# Mutating a minibinder against a Carnobacterium UPF0145 protein

The starting design was an 84-residue helical minibinder that lay along a helix of its target, the UPF0145 protein SAMN05878443_0953 from Carnobacterium. All structures and outcomes described here were computed, not measured in an experiment.

Target sequence: MIVTTTESIENFGISSYEGIVFGEVISGINLVKDNDAGLLNKIDERYQKYENILSDSRGVVLEEMKLKAAELGADAIVGVKMDYETLGSDNGMIIVTCSGTAVKVKTFM

Starting design: SDVEELRDLYEERASRLVERVEKSADRGSPSQALVILRLARGIVKREYDSMRSFSPEDAEEIRDVYERFDRRLEELIEEARRAQ

Backbone model:
């Protein structure tokens, strides 16, 4: 499935608009709980964890957006926009959001 | 324990996803079903690989759950391929 930030896809025409699709994930940057088994904090693992959290979060929202588009019968998503916001009193959480327009496409002859 | 809670959470998330995509794939054409099911299989794997990267020991305790849902999605994909 083609996913692009542009309004159009080179060599393809938009044949129909299936709807707007969204993806979002909230991730803790500073969240460390004694009982949170997957998020242990050694200093070296913590720095690598931040890089992995951002990269994983982008992948998660893109895959969810693609699934929603596929369920609408779309072939592509155009006009994708990703946004990042911090939340919490200490900015200890990141929200990664994306939106796009799910479309059906056809090749130009 | 912490790993048992993580196992239950992963199982619940994978189960809900598979149930959702079984319904949406059933409503679609075989080619649409294949796209939906392959995307779902990728999501199940991504979540497992994320756990594995973070804590290989915890992921080993959850591997049987991952393999069960991956196999279920593979079966659904094969059914959709035969329907083409």
């Amino acid at each position: 499935m083609i996913v692009t930030t542009t309004e159009s896809i080179e060599n393809f025409g938009i044949s129909s608009y299936e709807g707007i699709v969204f993806g979002e994930v909230i991730s803790g940057i500073n969240l460390v709980k004694d009982n949170d088994a997957g998020l242990l904090n050694k200093i070296d693992e913590r720095y690598q964890k931040y890089e992995n959290i951002l990269s994983d979060s982008r992948g998660v929202v893109l895959e969810e957006m693609k699934l929603k588009a596929a369920e609408l019968g779309a072939d592509a998503i155009v006009g994708v926009k990703m946004d990042y916001e911090t939340l919490g009193s200490d900015n200890g959480m990141i929200i990664v959001t994306c939106s796009g327009t799910a479309v059906k496409v056809k090749t130009f002859m | 324990s912490d790993v048992e809670e993580l196992r239950d959470l992963y199982e619940e998330r994978a189960s809900r996803l598979v149930e959702r995509v079984e319904k949406s794939a059933d409503r679609g054409s075989p080619s649409q079903a294949l796209v939906i099911l392959r995307l779902a299989r990728g999501i199940v794997k991504r979540e497992y690989d994320s756990m594995r990267s973070f804590s290989p020991e915890d992921a080993e305790e959850i591997r049987d759950v991952y393999e069960r849902f991956d196999r279920r999605l593979e079966e659904l994909i094969e059914e959709a391929r035969r329907a083409q």

The binder's second helix made most of the contacts. Its I36, L39 and I43 covered the target's E63, K66, L67, A70 and E71, while its Q32 hydrogen-bonded to the backbone of A70. Further along, binder R46 rested against target G59, S50 hydrogen-bonded to D56, and F54 touched K49. From the binder's first helix, R20 formed salt bridges with target E64 and E71, R20 and V21 touched L67, and S24 hydrogen-bonded to E71.

Each variant was made from, and compared with, the current lead, initially the starting design. Mutations always refer to the binder.

## Variant 1: L39I

L39I left predicted binding about the same. Isoleucine lay against target K66 and L67 as leucine had, suggesting that either hydrophobic shape could serve here. The pose shifted, with binder Q32 gaining a hydrogen bond to the backbone of target E71 and binder I43 losing touch with L67. The starting design remained the current lead.

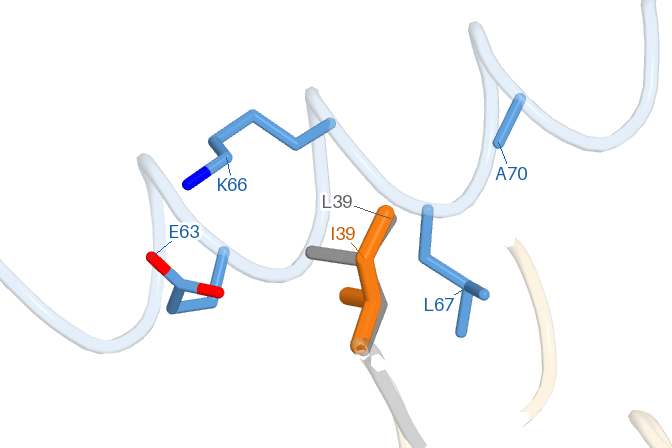
L39I near target E63, K66, L67 and A70, with the old side chain in gray, the new one in orange and the target's residues in blue. Throughout, dashed lines are the polar contacts of just the one model drawn; the text follows the consensus of the predictions, so the two can differ.

## Variant 2: Q32K, F54H and D58W

With Q32K, F54H and D58W, the design was expected to be a far weaker binder, and it could not be placed reliably on the target. The mutations replaced the partners of target A70 and K49 at opposite ends of the interface, and put a bulky ring at a third-helix position that had made no lasting contact. Their effects could not be separated, and none was kept.

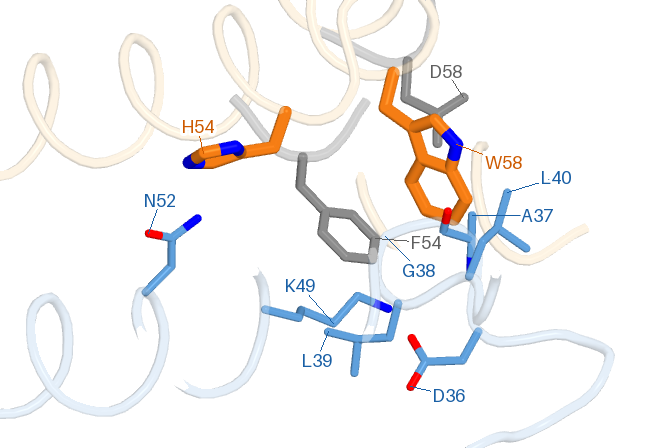
F54H and D58W, laid onto the earlier design's pose, with target D36 to L40, K49 and N52.

## Variant 3: S24Y

S24Y alone was expected to make a much weaker binder. The small serine had sat against target E71 and hydrogen-bonded to it, whereas the tyrosine variant had no dependable pose. A broad, rigid ring may have been hard to accommodate so close to the end of the target helix. Serine was retained.

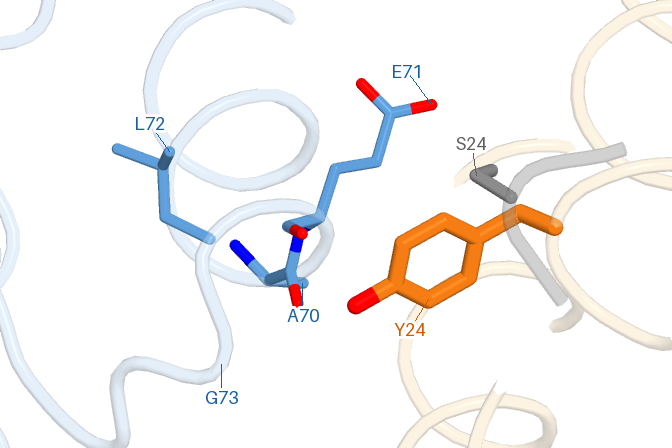
S24Y, laid onto the earlier design's pose, beside target A70, E71, L72 and G73.

## Variant 4: Q32W, I43Q and R46Y

A weaker binder was predicted for Q32W, I43Q and R46Y, and the variant docked differently. Binder W32 left target A70 for E51, L54 and Y84. Binder Q43 traded E63 and L67 for the target's own I43 and R46. Binder Y46 left G59 for target V32, K33 and R46, and hydrogen-bonded to the backbone of D34 and N35. These new contacts evidently did not make up for the original site, and the current lead stood.

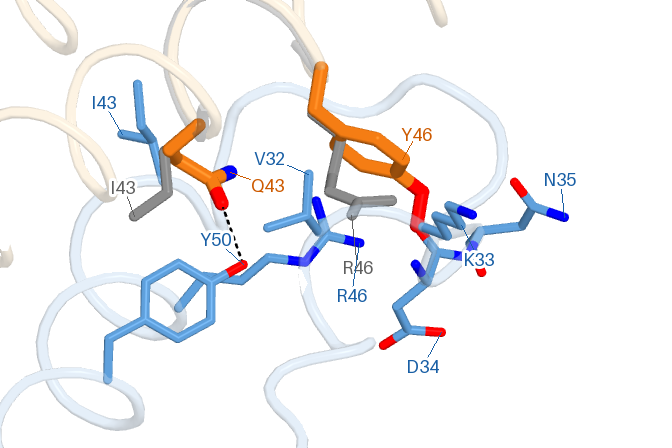
R46Y and I43Q, with the old binder laid onto the new pose, near target V32 to N35, I43, R46 and Y50.

## Variant 5: I43V, E47H and D49R

The combination of I43V, E47H and D49R was expected to be a stronger binder. Valine kept isoleucine's contacts with target E63 and L67 and added E64. Neither of the binder's acidic residues had made a steady contact, but H47 now lay against target V60 and hydrogen-bonded to E64, while R49 just brushed D56.

As the pose shifted, binder A40 reached target L67 and S53 hydrogen-bonded to D56. Binder R20 lost E64 and L67, and Q32 lost its bond to A70. Removing negative charge opposite an acidic surface plausibly helped, although no mutation was tested alone. This variant became the current lead.

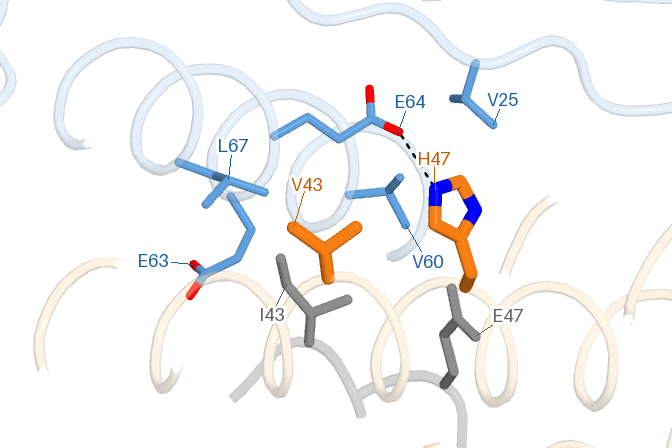
I43V and E47H with target V25, V60, E63, E64 and L67.

## Variant 6: Q32R and F54M

Q32R with F54M also gave what was expected to be a stronger binder. Binder Q32 had been left without a steady partner, and the longer arginine reached target G73, in the loop after the helix. At the other end, binder F54 had been resting on target G28, whereas the flexible methionine met the hydrophobic L31 and I53. Either mutation could have supplied the gain, and both passed into the new current lead.

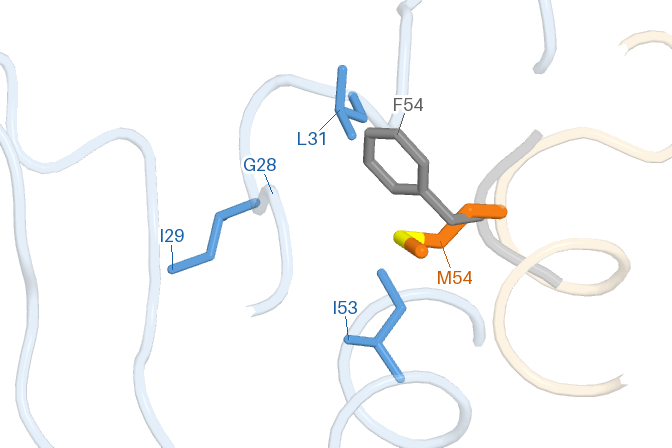
F54M with target G28, I29, L31 and I53.

## Variant 7: S24L and R32D

Predicted binding fell sharply with S24L and R32D, and no trustworthy pose emerged. Leucine could not reproduce serine's hydrogen bond to target E71. Aspartate was much shorter than the arginine that had reached target G73, and it brought negative charge near the acidic end of the helix. Either might have been responsible, and both were discarded.

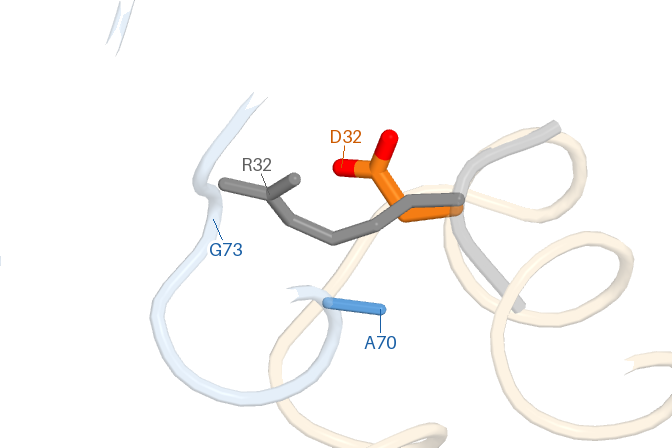
R32D, laid onto the earlier design's pose, near target A70 and G73.

## Variant 8: R20M, V21M and A40R

The variant carrying R20M, V21M and A40R was expected to be a far weaker binder, and its position on the target was uncertain. R20M removed the side chain that formed a salt bridge with target E71. Binder V21 and A40 had both fitted against target L67, so longer replacements may have crowded that leucine. The current lead was kept.

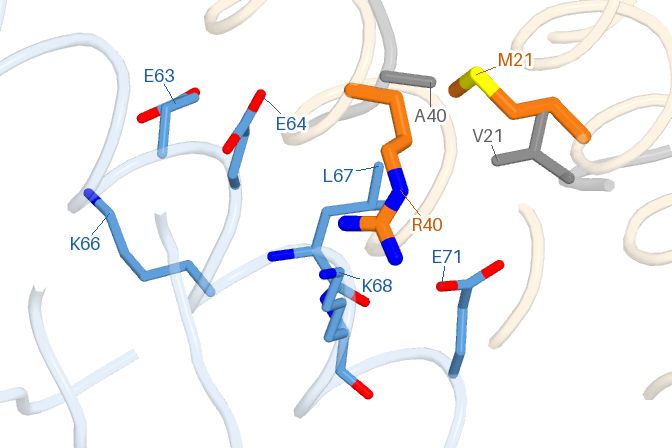
A40R and V21M, laid onto the earlier design's pose, with target E63, E64, K66, L67, K68 and E71.

## Variant 9: I36E

The single mutation I36E was enough to make a much weaker binder in the predictions, with no reliable pose. Isoleucine had covered target A70 and E71. Glutamate would have replaced that nonpolar cover with a carboxylate beside another carboxylate, so lost packing and charge repulsion were both likely causes. Isoleucine stayed.

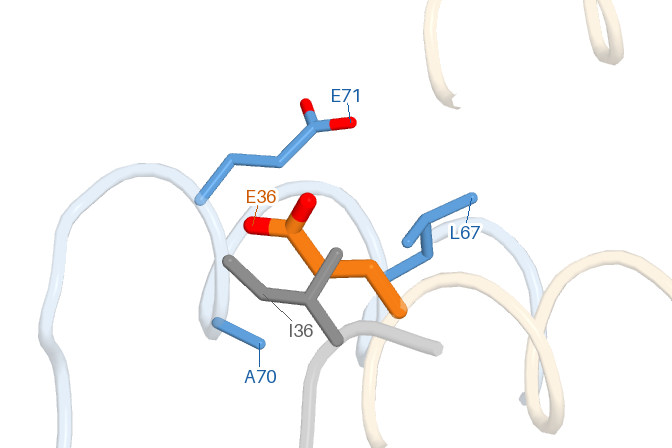
I36E beside target L67, A70 and E71.

## Variant 10: S24K

S24K was expected to bind about as well as the current lead, which it did not replace. Lysine still leaned on target E71 but lacked serine's hydrogen bond. Binder L17 gained contact with target L67 and R20 settled against E71, while R32 lost G73. Neither the hydrogen bond nor a small side chain therefore seemed essential at position 24. Lysine's flexibility and positive charge may explain why it was tolerated where tyrosine was not.

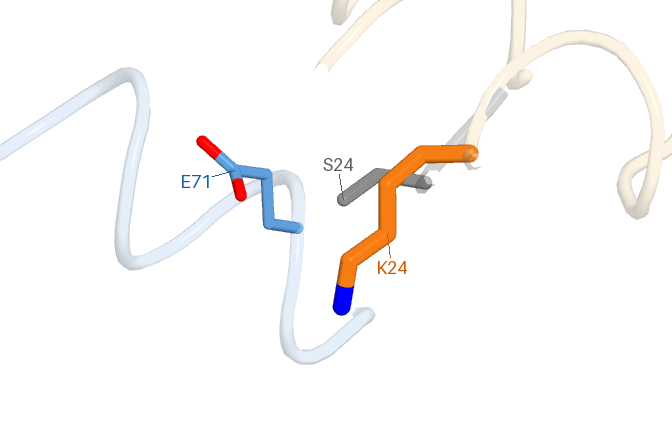
S24K next to target E71.

## Variant 11: S50L

With S50L, the design was expected to be a stronger binder. In the current lead, serine only grazed target D56 and V60. Leucine lay against both and also reached I53 and the strand residue V25, apparently filling a largely hydrophobic patch that serine had left open. Binder R49 also settled against target D56, and M54 gained a backbone hydrogen bond with K49. The gain could be assigned to this one mutation, which was carried into the new current lead.

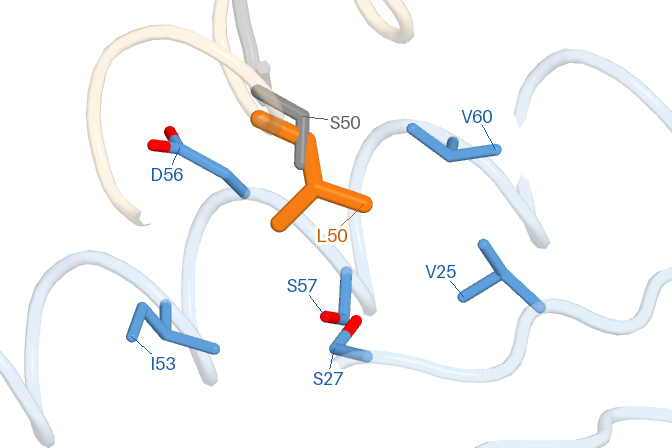
S50L among target V25, S27, I53, D56, S57 and V60.

## Variant 12: R32Q and V43I

Restoring two starting residues, through R32Q and V43I, was expected to give a far weaker binder. Glutamine lost arginine's contact with target G73, while isoleucine touched the same E63, E64 and L67 as valine. Binder I36 gained target L67, but A40 lost it, R46 lost a salt bridge with E63, and R49 drew away from D56. Isoleucine's extra carbon may have disturbed the seating of the helix, though these modest changes did not fully explain so large a drop. Neither reversion was kept.

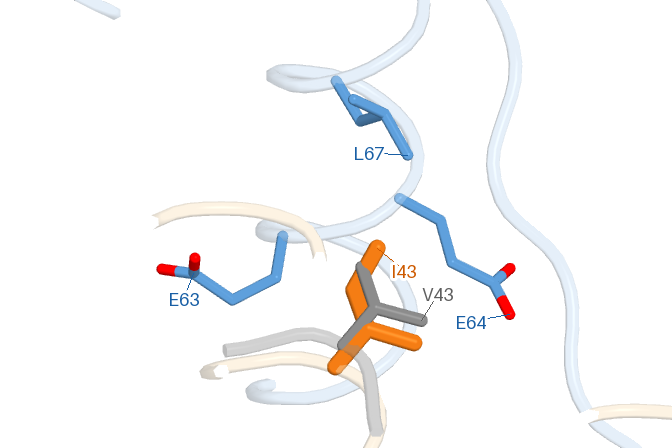
V43I against target E63, E64 and L67.

## Variant 13: R32V, L39R and S55K

R32V, L39R and S55K together produced what was expected to be a much weaker binder, with no convincing pose. Valine lacked the reach of the arginine that had touched target G73. L39R put a positive charge where leucine had lain against target K66 and L67, a plausible source of repulsion. Binder S55, in a loop, had had no steady partner. The cause remained unresolved, and the current lead was unchanged.

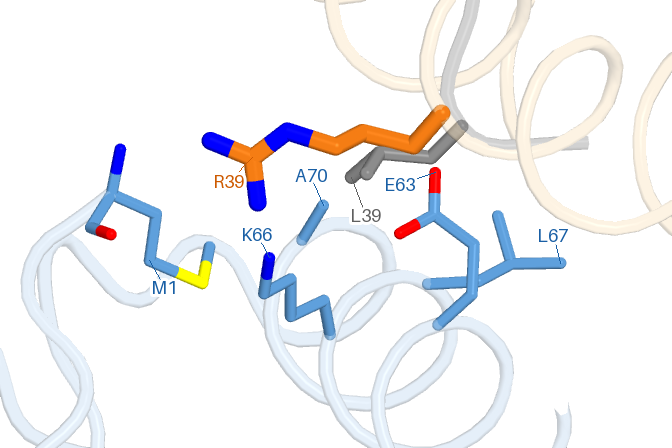
L39R, laid onto the earlier design's pose, with target M1, E63, K66, L67 and A70.

## Variant 14: R46K, R49G and E57R

Little change in binding was predicted for R46K, R49G and E57R. Binder K46 lay along target G59, V60 and E63 as arginine had, but without the salt bridge to E63. G49 kept only a faint contact with target D56, and binder position 57 stayed clear of the target. The salt bridge and the R49 side chain thus appeared dispensable in this combination. The mutations were not adopted.

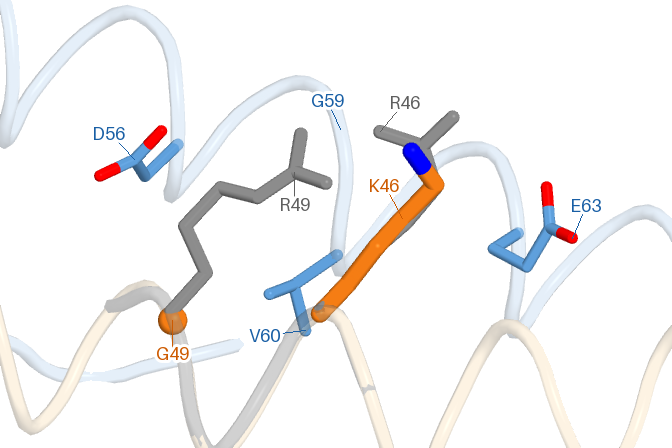
R46K and R49G with target D56, G59, V60 and E63.

## Variant 15: R13Q and R32W

A far weaker binder was expected from R13Q and R32W, and the complex could not be modelled with confidence. Binder R13 had made no lasting target contact, so suspicion fell on the bulky tryptophan replacing the arginine beside target G73. Both mutations removed positive charge, however, and R13Q could not be ruled out. Both arginines were retained.

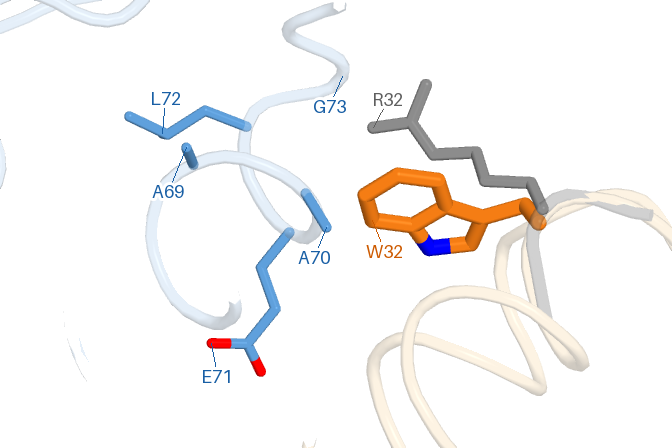
R32W, laid onto the earlier design's pose, near target A69 to G73.

## Variant 16: R32Q, L50S and S53E

With R32Q, L50S and S53E, the design was expected to be a much weaker binder. Binder Q32 again had no steady partner, and S50 gave up leucine's hydrophobic patch, only skimming target D56. Binder E53 kept target N52 but lost serine's contact with I53 and its hydrogen bond to D56, which a glutamate would tend to repel. Binder H47 also lost target V60 and E64, and R49 lost D56. The loss was consistent with the earlier benefit of S50L, although all three mutations may have contributed. The current lead stood.

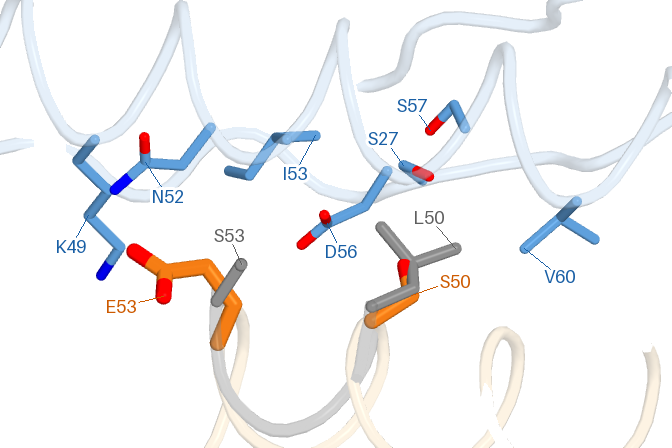
S53E and L50S with target S27, K49, N52, I53, D56, S57 and V60.

## Variant 17: R49N and M54T

R49N and M54T yielded a binder of about the same expected strength. Asparagine made only glancing contact with target D56, where arginine had rested. Threonine kept target I53 but lost methionine's contact with S27 and the backbone hydrogen bond with K49, while binder S53 slipped off target I53. This edge of the interface seemed tolerant of smaller residues, and the current lead stayed in place.

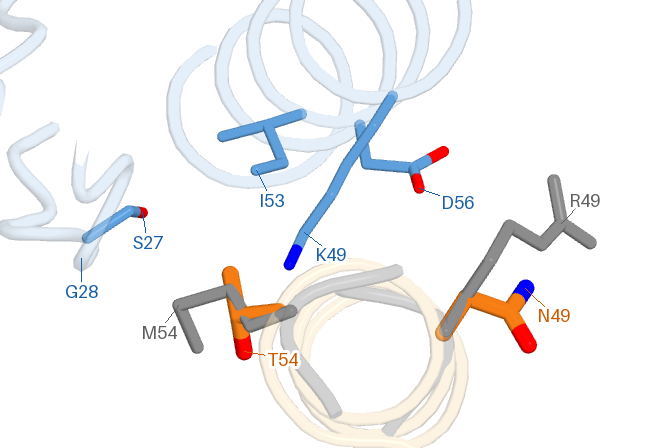
M54T and R49N with target S27, G28, K49, I53 and D56.

## The final design

The best design overall was variant 11, carrying Q32R, I43V, E47H, D49R, S50L and F54M. Its interface was predicted with confidence, and it was expected to be a far stronger binder than the starting design.

Final design: SDVEELRDLYEERASRLVERVEKSADRGSPSRALVILRLARGVVKRHYRLMRSMSPEDAEEIRDVYERFDRRLEELIEEARRAQ

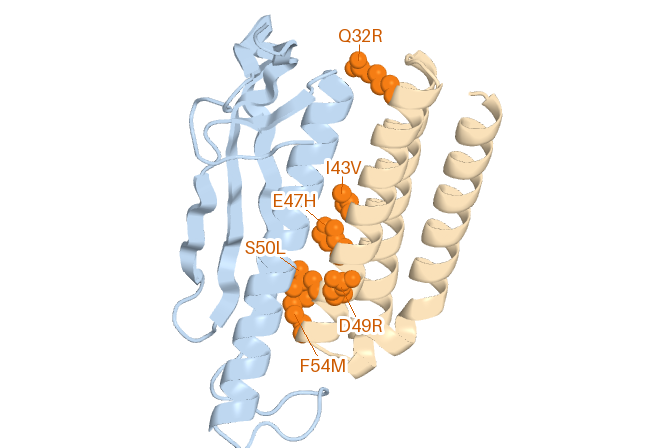
The whole final complex, with the target in pale blue, the binder in pale orange and the side chains that differ from the start as orange spheres.

## What the target wants from a binder

The predictions favored a helix laid along the target's K49 to E71, anchored by two nonpolar regions. Around target L67 and A70, they favored isoleucine at binder position 36, leucine or isoleucine at 39, and compact residues at 21, 40 and 43, although the evidence for those last three came from combined mutations. At target V25, I53 and V60, they favored leucine over serine at binder position 50, the only gain traced to a single mutation.

Around these anchors, the favored residues complemented an acidic surface: binder R20 and a serine or lysine at 24 facing target E71, H47 facing E64, and S53 facing D56. Arginine was favored at binder position 32, since every variant that replaced it fared far worse, though always alongside other mutations. Binder positions 46, 49 and 54 were more forgiving.

The clearest things to avoid were glutamate at binder position 36 and tyrosine at 24. Combined mutations also suggested, less firmly, avoiding acidic residues at 32 and 53, and long, charged side chains at 39 and 40, where they would press on target L67.